# A nanobody against the sulfurtransferase subunit TusB

The starting design was a nanobody modelled with its CDR3 loop running along a strand of TusB, a sulfurtransferase complex subunit from Acinetobacter.

Target sequence: MTNNTLYLVQSSFNESPAMLEKLKQLYITNDAVVLMGEAILYASAVLANGINQVYVLENEAENLAQLESAQIEVISYNQFADLALKFKRSIRLK

Starting nanobody: QVQLVESGGGLVQAGGSLRLSCAVSGRISSVTQTGWFRQAPGKEREFVATIWLKDGSTLYADSVKGRFTISRDTAKNMVFLQMNSLKIEDTALYYCAVRIEIPTDDPSLLIFEWYWGQGTQVTVSS

The two are predicted to dock like this:
Amino acid sequence: MTNNTLYLVQSSFNESPAMLEKLKQLYITNDAVVLMGEAILYASAVLANGINQVYVLENEAENLAQLESAQIEVISYNQFADLALKFKRSIRLK
Amino acid sequence: QVQLVESGGGLVQAGGSLRLSCAVSGRISSVTQTGWFRQAPGKEREFVATIWLKDGSTLYADSVKGRFTISRDTAKNMVFLQMNSLKIEDTALYYCAVRIEIPTDDPSLLIFEWYWGQGTQVTVSS
């Protein structure tokens, strides 16, 4: 169990820029980020801000560009559950 | 301010069954999800099963799918794990867990925290 934070970014396309600004203010080393829904369209922006533990669920991975796919870990629902249990705290940005 | 008490662990022969129970008390209105995970000696804690309170949907680890069933009794605030066809590899300390929503002043931020019990030991012998 880690005291770091798991961020779940589930914002709409229009709200995601504001949520990414909040993520930048909150993120610290060894935190992790899961991008979901329309927020996946901002994956390149997340990576450009030096966030290096980024995950996408396998059923949504088709929305990733090839270069993003090389830097983002694609996970199953089981792996997502395991990930969520490793972090005492998670924060949903919506 | 949520309290979790696991019970039902013990020694069982391979192929046998056990039912684990977890009593959840305290400020339970903010619980959004319950689950079970386990930790074998020298290994990392791993997910076993979860159930979402909103719609009752479940998810199981591949290693237990078809053998274990998570359930809950909402009236009694109990969570259960029925473990059938037990294998030696299922030997571990089993933890009940709940996920709690913590309110904030910012409606765009929802904070969730997992809380664990102290665990109940399951030992499967040949």
């Amino acid at each position: 169990m880690t005291n770091n934070t798991l961020y779940l970014v589930q914002s709409s396309f229009n709200e995601s820029p504001a949520m990414l600004e909040k993520l930048k203010q909150l993120y610290i080393t060894n935190d992790a980020v899961v991008l979901m829904g329309e927020a996946i369209l901002y994956a390149s922006a997340v990576l450009a801000n030096g966030i290096n533990q980024v995950y996408v669920l396998e059923n949504e991975a088709e929305n990733l560009a090839q270069l993003e796919s090389a830097q983002i870990e694609v996970i199953s629902y089981n792996q997502f559950a395991d990930l969520a249990l490793k972090f005492k705290r998670s924060i949903r940005l919506k | 301010q949520v309290q979790l008490v696991e019970s039902g662990g013990g020694l069982v022969q391979a192929g046998g069954s056990l039912r684990l129970s977890c009593a959840v008390s305290g400020r339970i209105s903010s619980v959004t999800q319950t689950g079970w995970f386990r930790q074998a000696p020298g290994k990392e804690r791993e997910f076993v099963a979860t159930i979402w309170l909103k719609d009752g949907s479940t998810l199981y680890a591949d290693s237990v799918k078809g053998r274990f069933t998570i359930s809950r009794d909402t009236a009694k605030n109990m969570v259960f794990l029925q473990m059938n066809s037990l294998k030696i590899e299922d030997t571990a300390l089993y933890y009940c867990a709940v996920r709690i929503e913590i309110p904030t002043d910012d409606p765009s931020l929802l904070i969730f925290e997992w809380y664990w019990g102290q665990g109940t030991q399951v030992t499967v012998s040949s």

Numbering runs sequentially along each chain, not by an antibody scheme. All structures and binding effects here are model predictions, not experimental findings.

The nanobody's Ser108, Leu110, Phe112 and Trp114 formed backbone hydrogen bonds with the target's Lys94, Arg92, Ser90 and Lys88, respectively. Its framework residues Phe47 and Asp62 met the target's helical Leu85 and Asn78. Each step applied one or more swaps to the parent, the best design so far, and was compared with it.

## Step 1: Asp106Tyr

The nanobody's Asp106 formed a salt bridge with the target's Lys22. With tyrosine there, predicted affinity fell sharply. No reliable pose emerged, perhaps because a bulky, neutral ring could not replace the charge pair.

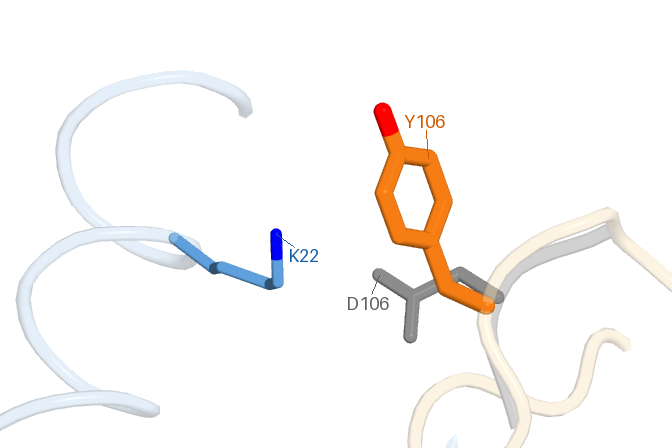
Asp106Tyr near Lys22, with the old side chain gray, the new one orange and target residues blue. Dashes in these pictures mark polar contacts in a single prediction; some don't hold up in repeat predictions, and the text doesn't count them.

## Step 2: Leu110Pro

Leu110 lay against the target's Arg92 and paired with its backbone. Proline brought a large fall in predicted affinity, and the model could not place the nanobody confidently. Proline lacks an amide hydrogen, so it probably disrupted the strand pairing.

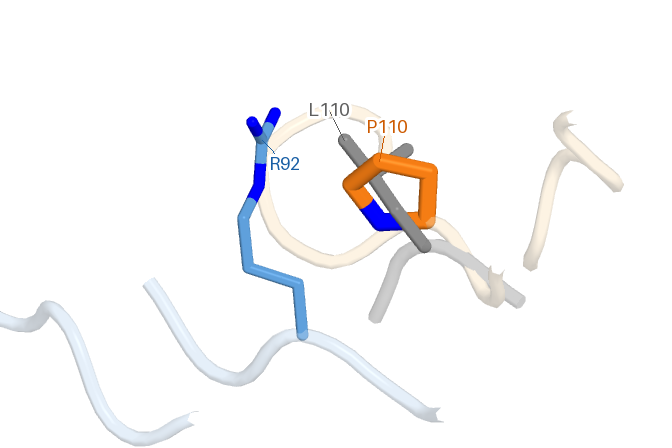
Leu110Pro beside the target's Arg92, overlaid on the parent's pose.

## Step 3: Leu109Asp

Leu109 rested on the target's Leu93. Predicted affinity fell steeply with aspartate. The pose became uncertain, plausibly because burying a charge against a hydrophobic side chain is costly.

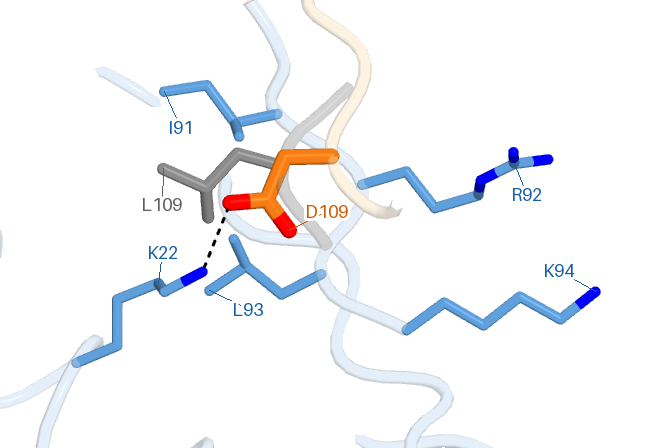
Leu109Asp with the target's Lys22, Ile91 and Leu93.

## Step 4: Ile111Asn/Trp114Gln

Ile111 contacted the target's Arg89 and Ile91, while Trp114 covered Leu85 and hydrogen-bonded to Lys88. Together the swaps made predicted affinity fall a long way, leaving no dependable pose. Both removed nonpolar surface, but this step could not separate their effects.

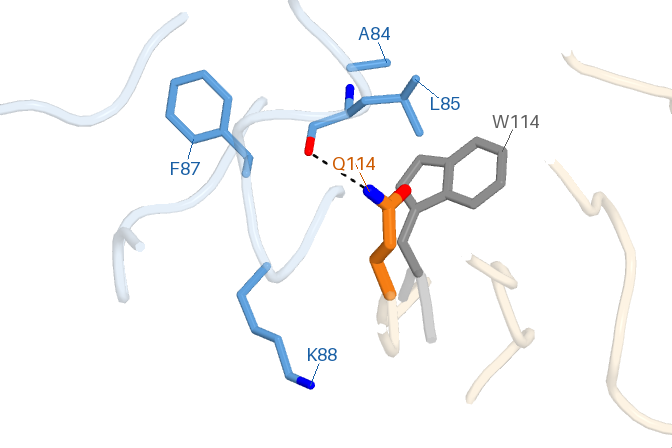
Trp114Gln with the target's Ala84, Leu85, Phe87 and Lys88.

## Step 5: Ile111Leu

Ile111, lying against the target's Arg89 and Ile91, became its isomer leucine. Predicted affinity was essentially unchanged, and the parent stayed. Leu111 kept the Arg89 contact while the nanobody's Leu109 picked up Ile91, which may have compensated.

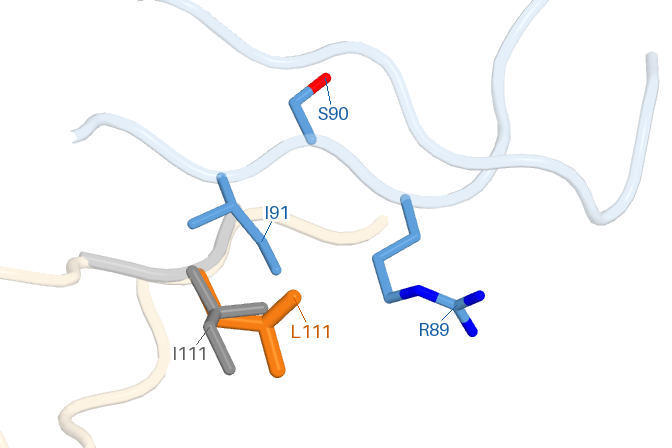
Ile111Leu opposite the target's Arg89, Ser90 and Ile91.

## Step 6: Leu109Gly/Phe112Tyr

Leu109 touched the target's Leu93, and Phe112 paired with the backbone of Ser90. Predicted affinity fell heavily, and no convincing pose was found. Glycine removed a hydrophobic side chain and may have loosened the loop, though tyrosine's added hydroxyl could also have contributed.

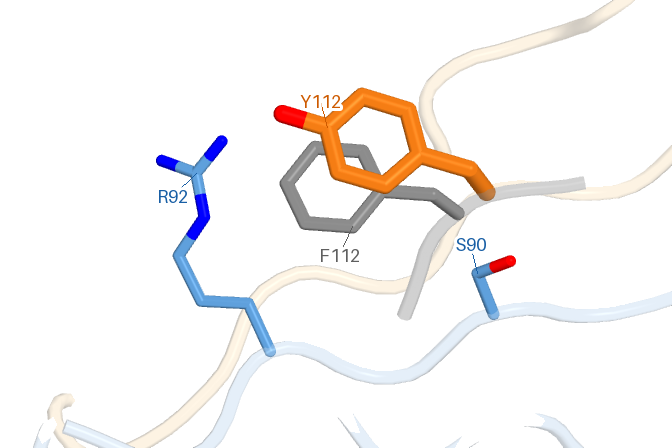
Phe112Tyr near the target's Ser90 and Arg92.

## Step 7: Ile102Leu

Ile102, in CDR3, had no consistent contact with the target. Leucine left predicted affinity about level and was not kept. It also stayed off the interface, which probably explained the indifference, although Leu109 again reached the target's Ile91.

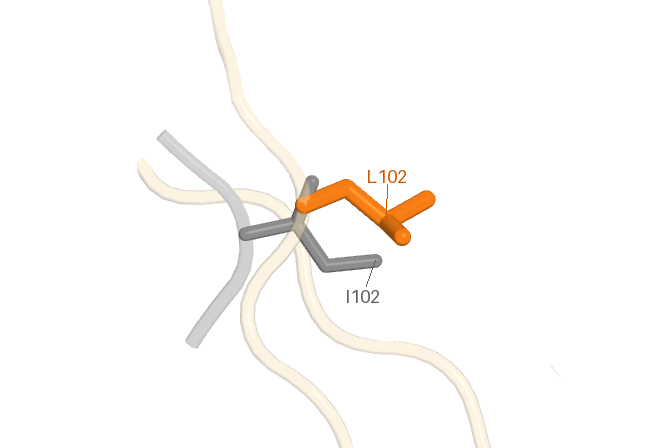
Ile102Leu, with no target residue close enough to draw.

## Step 8: Arg99Phe

The nanobody's Arg99 hydrogen-bonded to the target's Ser90. Predicted affinity fell far with phenylalanine. The complex had no trustworthy pose, suggesting that a rigid, nonpolar ring fitted poorly here.

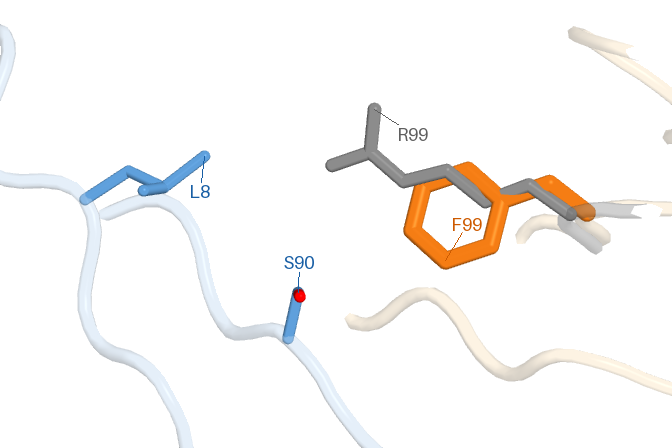
Arg99Phe near the target's Leu8 and Ser90.

## Step 9: Arg99Gln

The same arginine, bonded to the target's Ser90, became glutamine. Predicted affinity held steady, so the parent remained. Gln99 only grazed Ser90, and Leu109 added contact with the target's Ile91. The hydrogen bond thus seemed dispensable, and phenylalanine's problem was more likely its shape or nonpolar character.

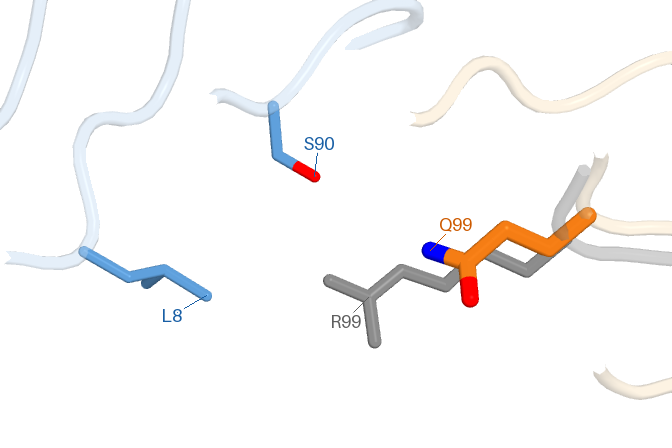
Arg99Gln near the target's Leu8 and Ser90.

## Step 10: Ser108Lys/Ile111Asp

Ser108 touched the target's Met19 and hydrogen-bonded to Lys22 and the Lys94 backbone; Ile111 lay against Arg89 and Ile91. A large fall in predicted affinity followed, with no settled pose. Lysine may have been repelled by the target's lysines, or aspartate may have spoiled hydrophobic packing, or both.

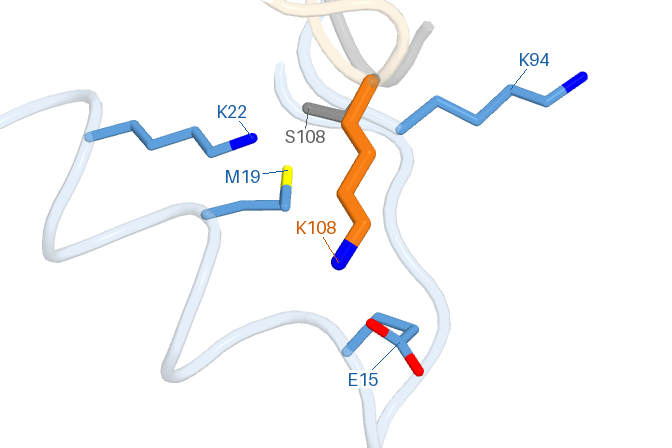
Ser108Lys among the target's Glu15, Met19, Lys22 and Lys94, overlaid on the parent's pose.

## Step 11: Ile111Met/Glu113Trp

Both Ile111 and Glu113 leaned on the target's Arg89, and Ile111 also met Ile91. Predicted affinity fell markedly, and the nanobody's placement became unreliable. Exchanging an acid for a bulky ring beside arginine might have been responsible, but methionine's share was unknown.

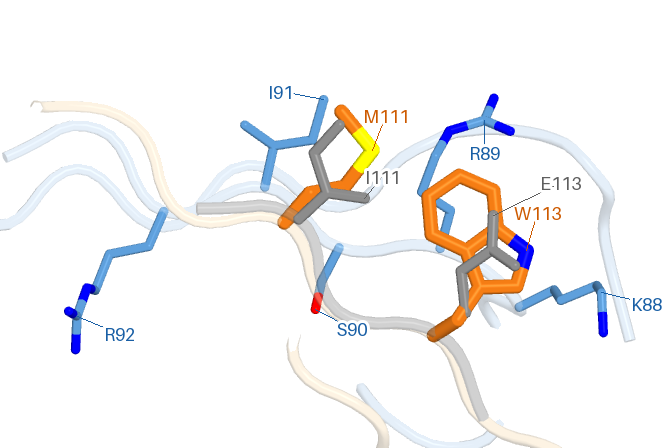
Ile111Met/Glu113Trp along the target's Lys88 to Arg92, overlaid on the parent's pose.

## Step 12: Ser108Glu

Ser108 contacted the target's Met19, Lys22 and Lys94. With glutamate, predicted affinity fell. Glu108 formed a salt bridge with Lys22, and Leu109 reached Ile91, but the Met19 contact and the backbone bond to Lys94 disappeared. Serine's small size apparently mattered more than an added charge pair.

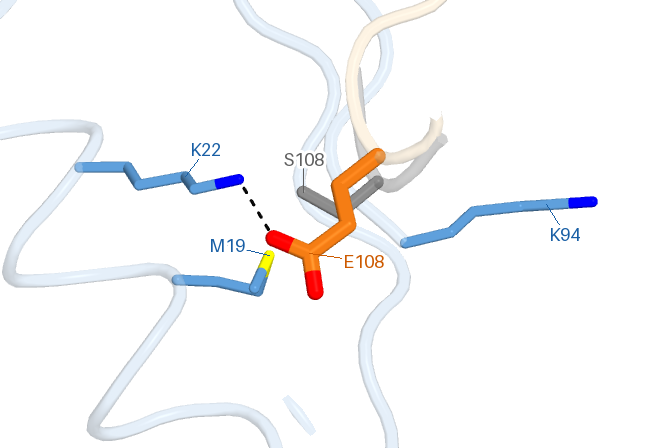
Ser108Glu with the target's Met19, Lys22 and Lys94.

## Step 13: Trp114Asp

Trp114 covered the target's Leu85 and bonded to Lys88. Aspartate made predicted affinity fall. The Lys88 bonds survived, but Leu85 lost the nanobody's residue 114 and Phe47 as partners, meeting its Arg45 instead. The Arg99 bond to the target's Ser90 also went, while Leu109 gained Ile91. The short, charged side chain probably offered too little in return for the lost ring.

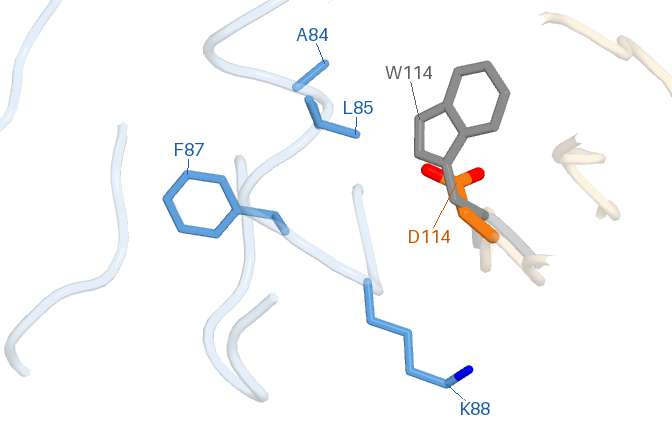
Trp114Asp with the target's Ala84, Leu85, Phe87 and Lys88.

## Step 14: Leu109Ile

Leu109 sat against the target's Leu93. With isoleucine, predicted affinity rose, and this design became the parent. Ile109 kept Leu93 and also touched Lys22. Its β-branched side chain may have fitted better or favored the extended backbone.

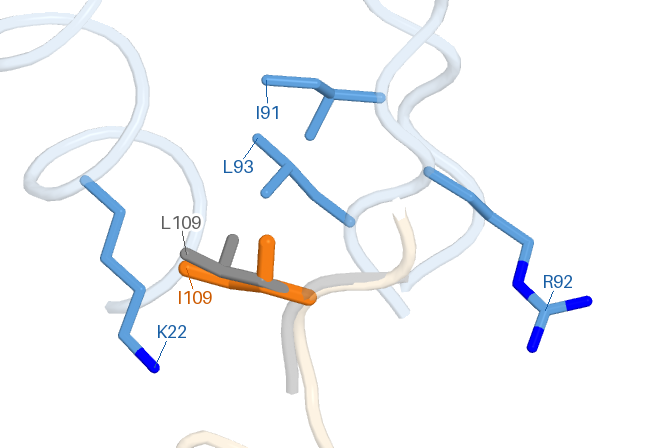
Leu109Ile with the target's Lys22, Ile91, Arg92 and Leu93.

## Step 15: Ile111Asn

Ile111, against the target's Arg89 and Ile91, became asparagine, this time alone. Predicted affinity fell sharply, and no credible pose remained. Since leucine had been tolerated, the position appeared to need hydrophobic bulk. This swap alone might have accounted for step 4.

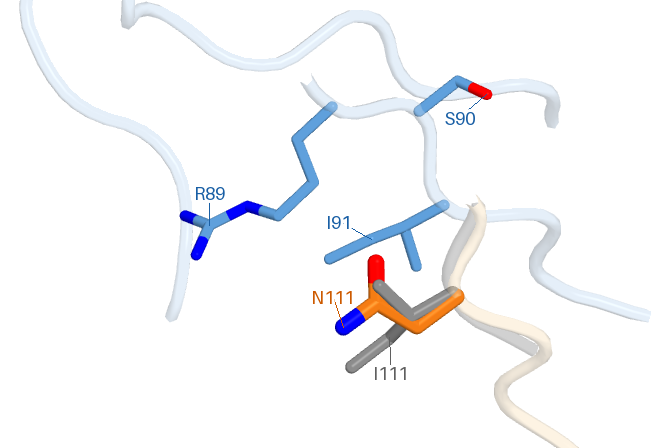
Ile111Asn opposite the target's Arg89, Ser90 and Ile91.

## Step 16: Leu110Glu/Trp114Gln

In the parent, Leu110 paired with and lay against the target's Arg92, while Trp114 touched Met1 and Leu85 and bonded to Lys88. Predicted affinity rose greatly, and both swaps were carried forward.

Glu110 kept the backbone pairing and formed salt bridges with the target's Arg92 and Lys94, packing against both. Gln114 gave up Met1 and Leu85 but kept the Lys88 bonds, lay against that lysine, and hydrogen-bonded to the backbones of Ala84 and Phe87. Its longer reach and hydrogen-donating amide may explain the contrast with aspartate.

In the framework, Phe47 shifted from the target's Leu85 to Ala81 and Asp82, and Asp62 gained a backbone hydrogen bond to Asn78. Neither swap was tested alone, so the gain belonged to the pair.

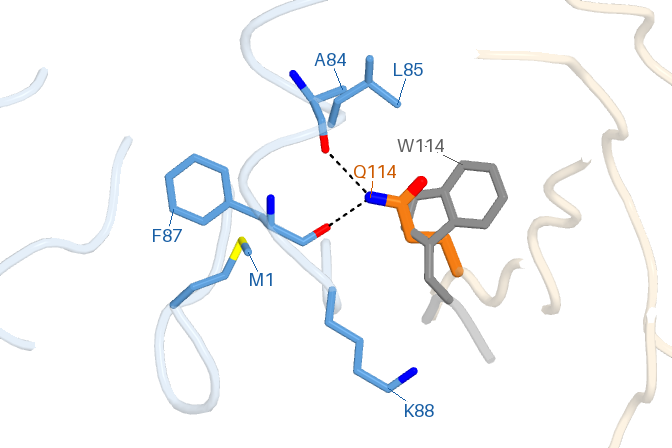
Trp114Gln with the target's Met1, Ala84, Leu85, Phe87 and Lys88.

## Step 17: Tyr115Ala

The parent's Tyr115 rested on the target's Lys88. Predicted affinity fell with alanine. Ala115 made no lasting contact, and neighboring Gln114 lost its packing and part of its hydrogen bonding with Lys88. The ring had probably helped hold that lysine in place.

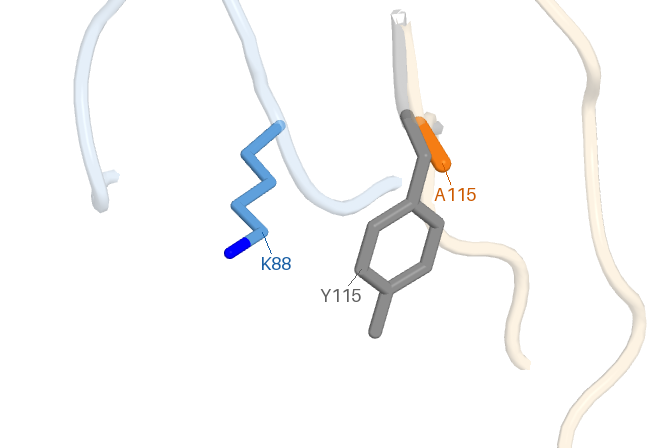
Tyr115Ala beside the target's Lys88.

## Step 18: Ile109Asp

Ile109 contacted the target's Leu93. As in step 3, aspartate caused a steep fall in predicted affinity and left the pose unresolved. Even the improved parent seemed unable to accommodate a charge at this hydrophobic spot.

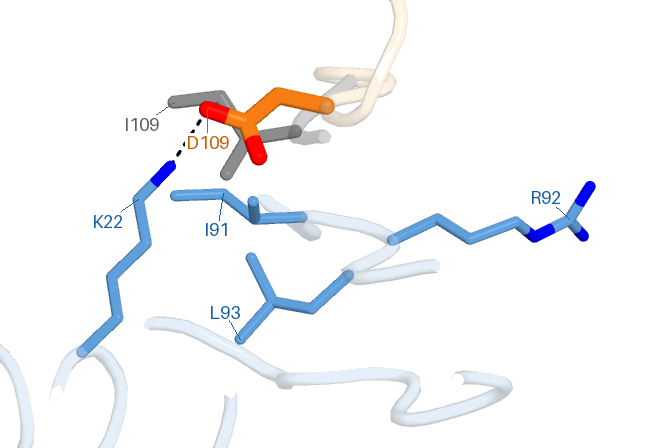
Ile109Asp with the target's Lys22, Ile91, Arg92 and Leu93.

## Step 19: Glu110Gln

Glu110 formed salt bridges with the target's Arg92 and Lys94. Predicted affinity scarcely moved with glutamine, and the parent was retained. Gln110 lost the salt bridges but kept the backbone pairing, touched both residues and hydrogen-bonded to Arg92. Negative charge therefore seemed unnecessary here.

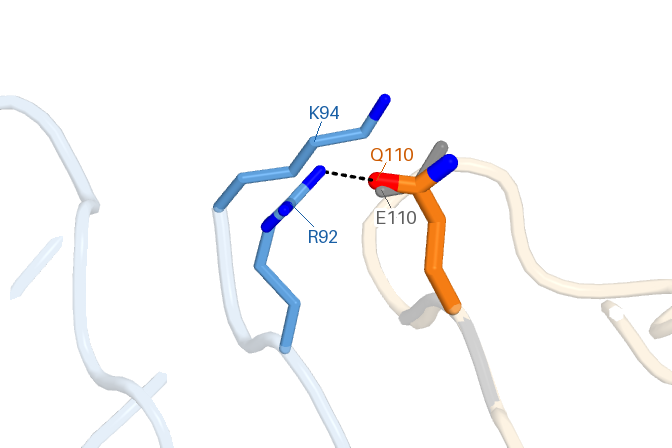
Glu110Gln with the target's Arg92 and Lys94.

## The final design

The best design came from step 16 and carried Leu109Ile/Leu110Glu/Trp114Gln. Its predicted affinity was far above the starting design's, and its interface was modelled with confidence.

Final nanobody: QVQLVESGGGLVQAGGSLRLSCAVSGRISSVTQTGWFRQAPGKEREFVATIWLKDGSTLYADSVKGRFTISRDTAKNMVFLQMNSLKIEDTALYYCAVRIEIPTDDPSIEIFEQYWGQGTQVTVSS

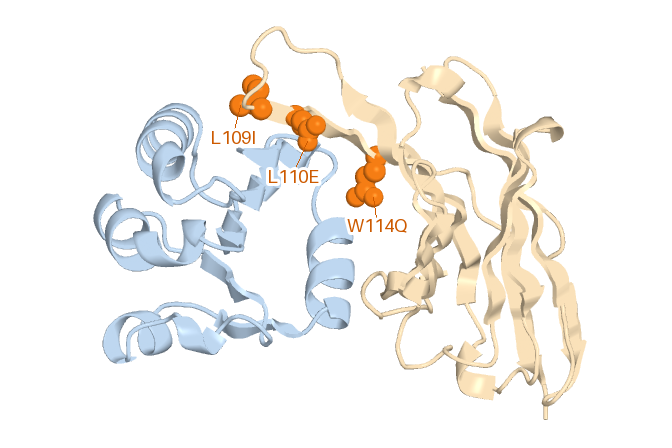
The final complex, with the target pale blue, the nanobody pale orange and side chains that differ from the start as orange spheres.

## What TusB wants from a binder

The predictions favored a CDR3 whose backbone paired with the target from Lys88 to Lys94, with the framework resting on the helix from Asn78 to Leu85. They favored aliphatic side chains at nanobody positions 109 and 111, facing the target's Leu93 and Ile91, with isoleucine best at 109 and leucine also tolerated at 111.

Near the target's Lys22, the model preferred the nanobody's Asp106 and small Ser108, and against Lys88 it preferred Tyr115. Glutamate or glutamine at 110 suited the target's Arg92 and Lys94, in combination with Gln114 reaching the backbone of Ala84 and Phe87.

The predictions argued against proline at 110, aspartate at 109 or 114, asparagine at 111, glutamate at 108, alanine at 115, and the aromatic rings tried at 99 and 106.